# Designing a minibinder against a DUF4160 protein

The binder covers a patch of strands and neighboring loops on a bacterial DUF4160 domain-containing protein. Aromatic side chains and methionines lie across this surface, interspersed with polar and charged groups. The binder is a helical minibinder of 93 residues. All structures and outcomes here come from computation, and none has been measured.

Target sequence: MPTLLIQEGFKFFFYANEHEPKHIHVMKGGNFAKIELATLRVINNYMKPKEINQVISIIELHKNEFERKWDEYFSHR

Starting binder sequence: GVDVNAALEMIAEAAEEEMPLALMMPLAELLGYGKEKEIRRFVRKNGLRAKAKRLVRRMKRIVEKSAKEDEDEDEEPVRKQLRLYRNVMRVLN

Each round applies one or more swaps to the best design so far and compares the result with that design.

## Helices 1 and 2 and the binder's N terminus

Problem 1. What does P26->L do in binder helix 2?

Solution. It is predicted to be deleterious. Proline only grazes target Y15, and the leucine variant cannot be placed reliably on the target. That faint contact does not explain the loss, although proline's compact ring or backbone constraint may matter.

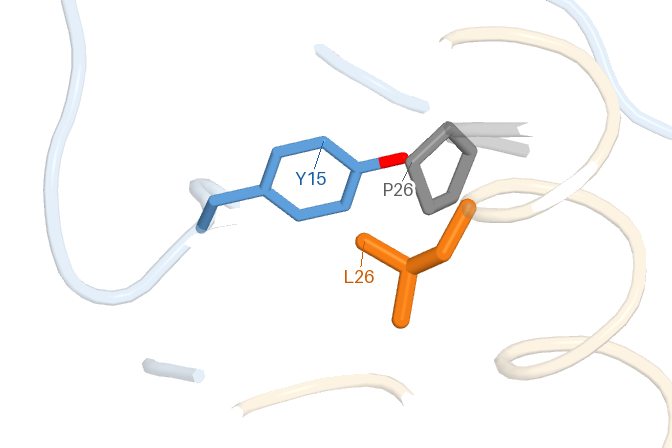
P26->L beside target Y15, with the old side chain gray, the new one orange and target residues blue. Here and below, any dashes link polar atoms that lie close in one sampled model; some don't hold up in repeat predictions, and the text doesn't count them.

Problem 2. How does G1->Y + M25->S fare, at the N terminus and in helix 2?

Solution. The pair is predicted to be neutral and is not kept. Binder position 1 makes no lasting contact either way. M25 rests against target F13, H25 and F32, whereas serine keeps F32 and hydrogen bonds to target Y15. New polar contacts, including binder E29 to target Y15, may offset the lost packing.

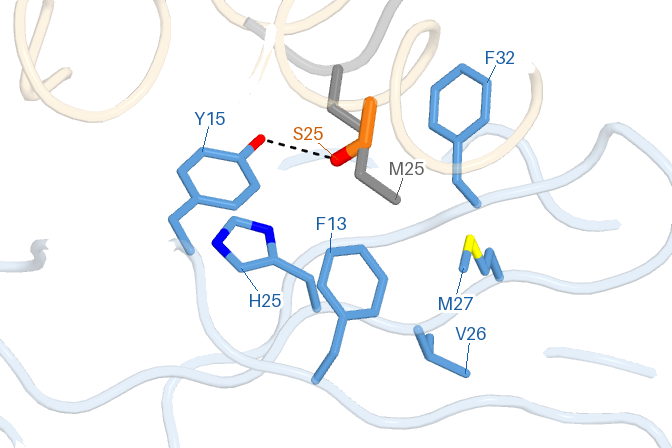
M25->S with target F13, Y15, H25 and F32.

Problem 3. What about E13->D + M25->R, in helices 1 and 2?

Solution. This variant ranks worse. E13 originally just brushes target A16, M25 lies among target rings, and the new binding position is uncertain. Burying a long, charged arginine may be costly where serine is tolerated, but the aspartate could also contribute.

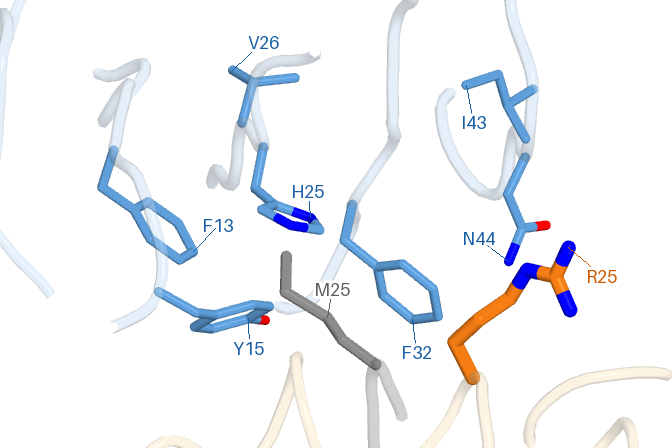
M25->R with target F13, Y15, H25 and F32.

Problem 4. Where does G1->I + E9->T rank, changing the N terminus and helix 1?

Solution. The calculation disfavors it. G1 has no steady partner, E9 only skims target N17, and the variant yields no dependable complex. The contacts leave this result unexplained.

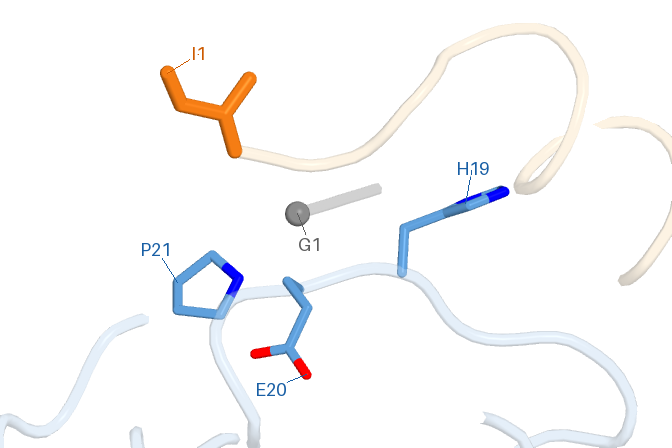
G1->I, overlaid on the earlier design's pose, with target H19, E20 and P21.

Problem 5. What follows from G1->H + M10->L, in the same two regions?

Solution. The pair ranks worse. Binder M10 lies against target M1 and Y15, while G1 has no stable contact, and the variant's placement is unclear. Branched leucine may fit less well than flexible methionine, though neither swap is tested alone.

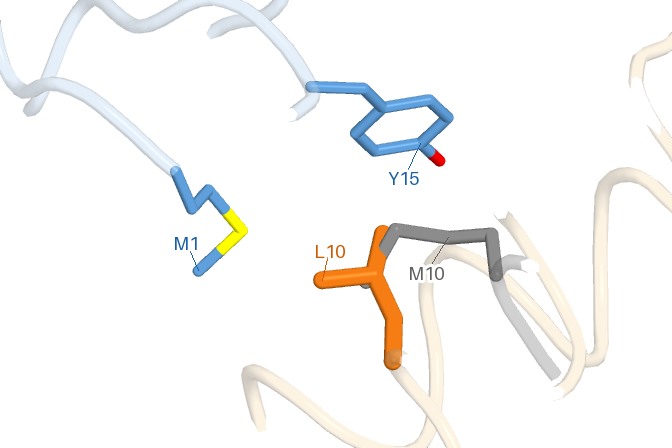
M10->L with target M1 and Y15.

Problem 6. How does helix 2 respond to P26->I?

Solution. The swap is disfavored. As with leucine, a light touch on target Y15 gives way to an uncertain complex. Both results suggest that proline supplies a local shape that larger aliphatic residues do not reproduce.

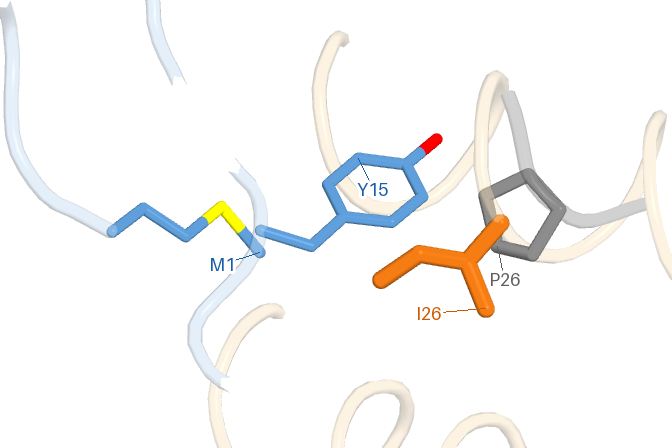
P26->I beside target Y15.

Problem 7. What is the effect of E13->Y in helix 1?

Solution. The ranking hardly moves, so the starting design remains the best so far. Glutamate's glancing contact with target A16 is replaced by tyrosine packing against target M1. Packing against target K48 and Y46 diminishes elsewhere, perhaps cancelling the gain.

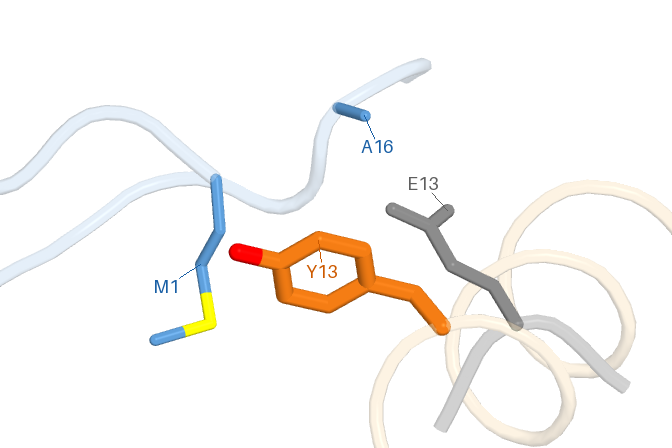
E13->Y with target M1 and A16.

## Helix 4 opposite target G30 and F32

Problem 8. What happens with M59->Y in helix 4?

Solution. It ranks far better and is carried forward. Methionine contacts target G30, whereas tyrosine reaches target F32, where two aromatic rings plausibly fit together more snugly. Binder E13 also gains packing against target M1 and Y15 and a hydrogen bond to the target A16 backbone. Binder M10, D70 and Q81 lose some packing, so the benefit may involve a wider settling of the interface.

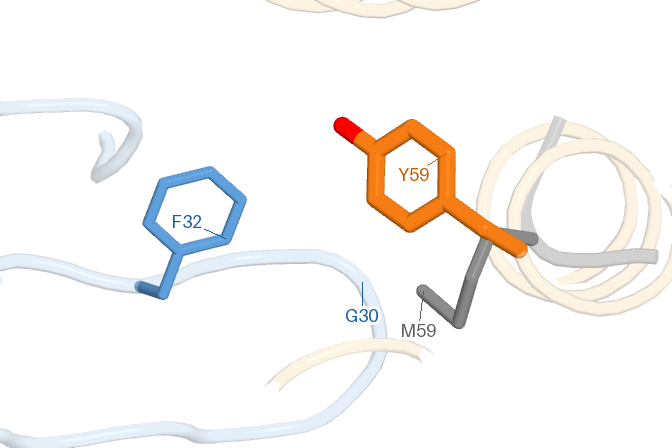
M59->Y with target G30 and F32.

## Around target M1, Y15 and M27

Problem 9. How does A6->Y + A14->E fare in helix 1?

Solution. The pair is predicted to be strongly deleterious. The alanines lightly touch target H19 and M1, respectively, and the variant has no trustworthy placement. Added bulk or charge may obstruct the helix's approach, but the two effects cannot be separated.

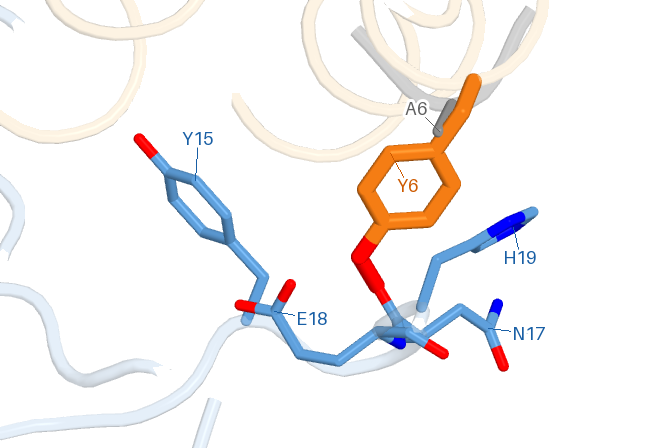
A6->Y with target Y15, N17, E18 and H19.

Problem 10. What does A22->Y do in helix 2?

Solution. It ranks far worse. Alanine nestles against target M1 and Y15, and its backbone hydrogen bonds to that tyrosine. The new ring reaches target M1, F13 and M27 but gives up both Y15 interactions, while binder E13 loses its hydrogen bonds to the target backbone. The extra bulk probably displaces a close fit.

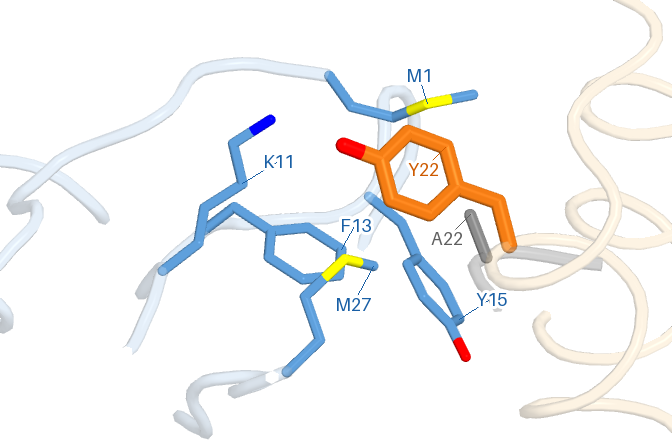
A22->Y with target M1, F13, Y15 and M27.

Problem 11. And A14->Y alone, in helix 1?

Solution. The calculation strongly disfavors it. Alanine scarcely meets target M1, yet with tyrosine no reliable complex emerges. A residue with little contact may still have little room to grow.

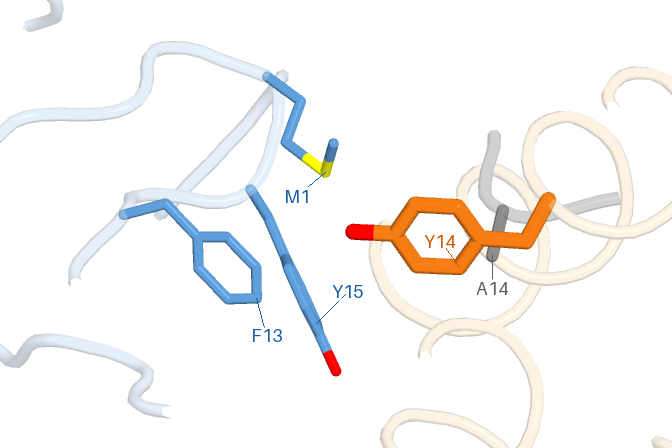
A14->Y with target M1, F13 and Y15.

Problem 12. What comes of M10->Q + L21->T, in helices 1 and 2?

Solution. The pair is predicted to be beneficial and joins Y59 in the best design so far. Glutamine preserves methionine's packing against target Y15 and adds hydrogen bonds to target E18 and the N17 backbone. Threonine retains leucine's contacts with target M27, G30 and F32, drops N31, and hydrogen bonds to the G29 backbone.

Elsewhere, binder Y59 gains a hydrogen bond to the target G30 backbone, and binder D72 forms a salt bridge with target K48. Both new side chains appear suited to places where hydrophobic surface meets polar loop groups, though this round cannot apportion the credit.

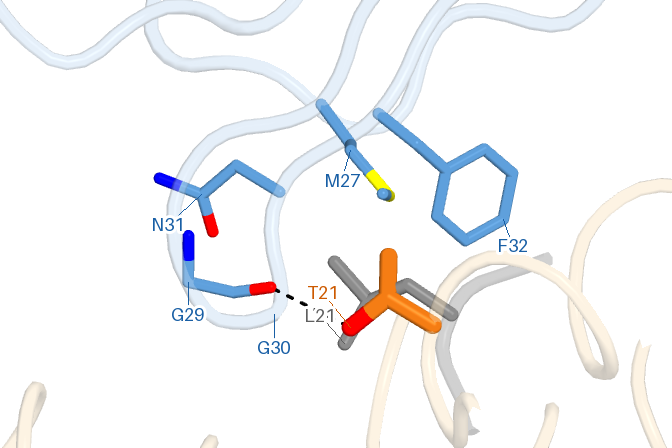
L21->T with target M27, G29, G30, N31 and F32.

Problem 13. Where does A22->W + Q81->Y rank, changing helices 2 and 5?

Solution. It ranks far worse. Tryptophan keeps alanine's contacts with target M1 and M27 but loses the backbone hydrogen bond to target Y15. At binder position 81, tyrosine preserves glutamine's bonds to target N31 and Y46 but not to the G30 backbone. Crowding at position 22 would echo round 10, although either swap could contribute.

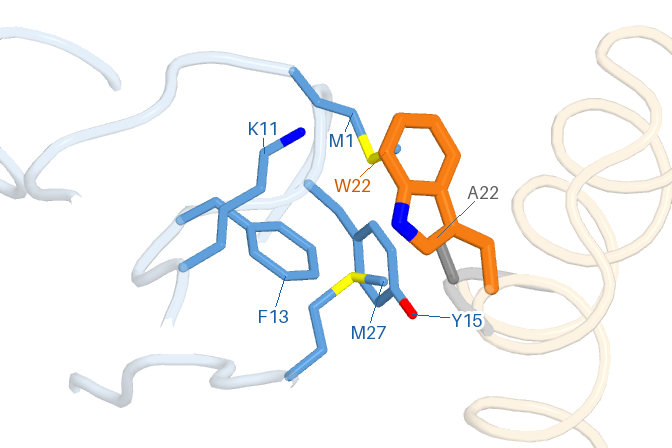
A22->W with target M1, F13, Y15 and M27.

## The target loop from N45 to K48

Problem 14. How does helix 5 respond to K80->F + Q81->M?

Solution. The change is predicted to be deleterious. Both positions still lean on target Y46, but K80's hydrogen bond to the target N45 backbone disappears, as do Q81's bonds to target G30, N31 and Y46. Hydrophobic packing alone seems a poor substitute for these polar links.

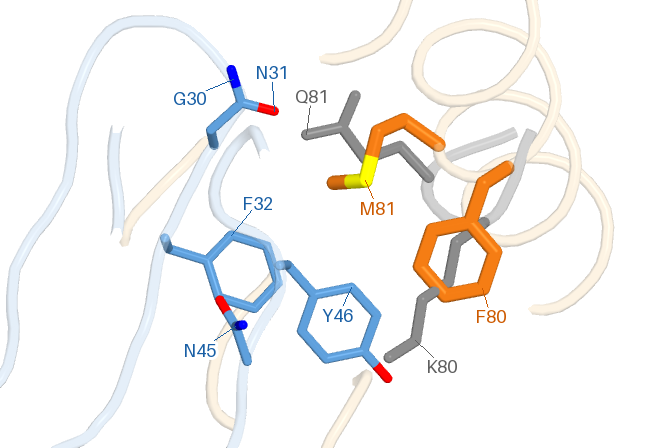
K80->F + Q81->M with target G30, N31, N45 and Y46.

Problem 15. What is the effect of D70->A in helix 4?

Solution. It is predicted to be neutral, and D70 stays. Aspartate forms a salt bridge with target K48, which alanine hardly reaches. The bridge may be dispensable because binder D72 also pairs with that lysine.

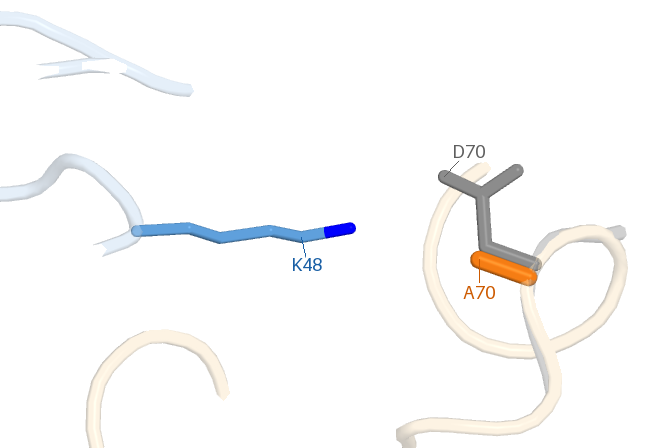
D70->A beside target K48.

## Helices 1 and 4 against the target's loops

Problem 16. What does A14->V do in helix 1?

Solution. Valine ranks worse. Alanine's slight contact with target M1 becomes packing against target Y15, while binder D72 loses its salt bridge to target K48. Together with the glutamate and tyrosine variants, this suggests that position 14 suits a small residue. Valine's weaker helix preference may add to the cost.

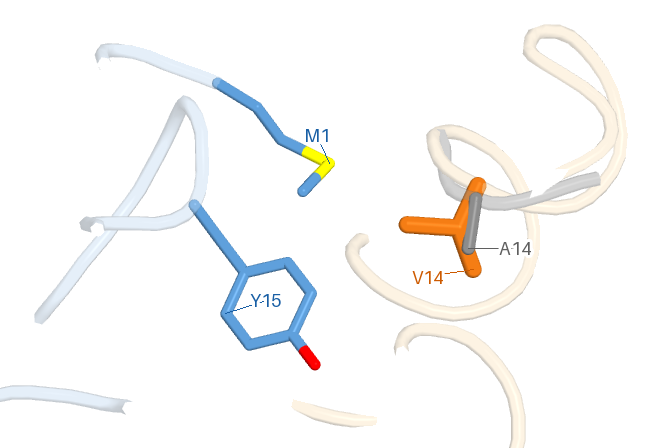
A14->V with target M1 and Y15.

Problem 17. How does E9->S fare in the same helix?

Solution. It ranks about the same and is not adopted. Glutamate hydrogen bonds to target N17, whereas serine simply rests against it, so that bond appears to add little.

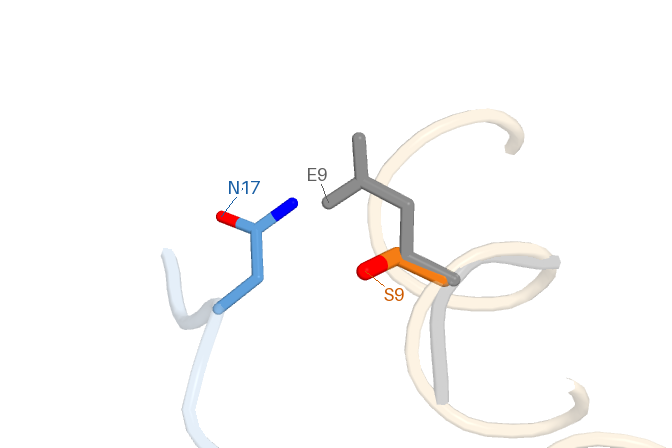
E9->S beside target N17.

Problem 18. What happens with D70->W in helix 4?

Solution. The calculation shows no real preference, and aspartate is retained. Its salt bridge to target K48 becomes a marginal contact with tryptophan. Since alanine behaves similarly, neither size nor charge seems decisive here.

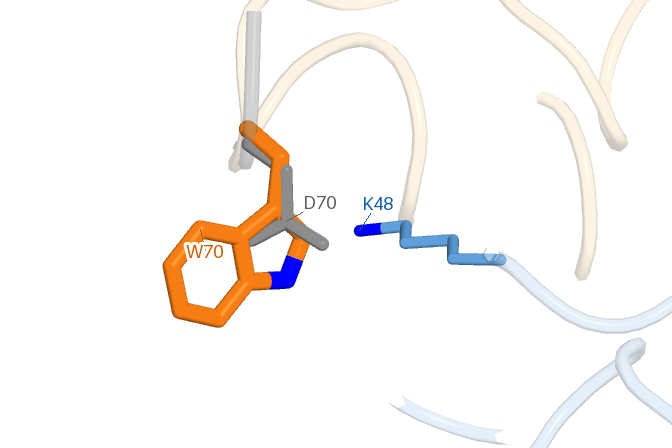
D70->W beside target K48.

## The whole interface

The best design overall carries M10->Q + L21->T + M59->Y. It ranks far better than the start, and its interface is predicted with confidence.

Final binder sequence: GVDVNAALEQIAEAAEEEMPTALMMPLAELLGYGKEKEIRRFVRKNGLRAKAKRLVRRYKRIVEKSAKEDEDEDEEPVRKQLRLYRNVMRVLN

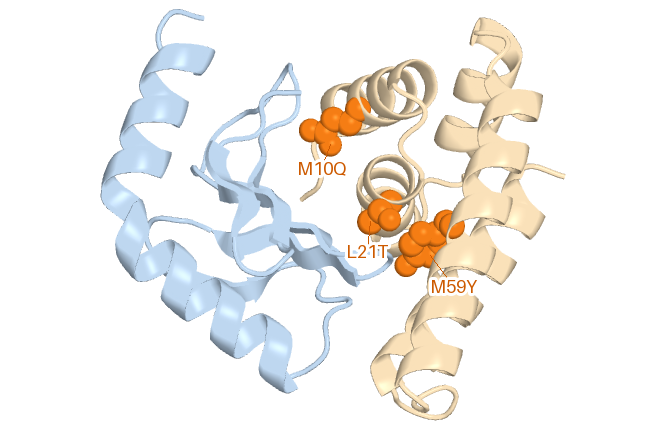
The final complex, with the target pale blue, the binder pale orange and side chains that differ from the start as orange spheres.

The predictions favor a hydrophobic center bordered by hydrogen bonds. The clearest gain comes from tyrosine at binder position 59, which joins binder M24, M25, A28 and L84 around target F32. Glutamine at 10 and threonine at 21 are favored as a pair, combining packing with bonds to target loops. Binder K80 and Q81, which hydrogen bond around target Y46, are preferred to a hydrophobic pair.

Near target M1 and Y15, the calculation favors keeping alanine at binder positions 14 and 22 and proline at 26. It tolerates serine at 9, tyrosine at 13 and very different residues at 70. The changes to avoid, by these predictions, are enlarging those alanines, putting leucine or isoleucine in place of the proline, and stripping the polar groups from positions 80 and 81 together.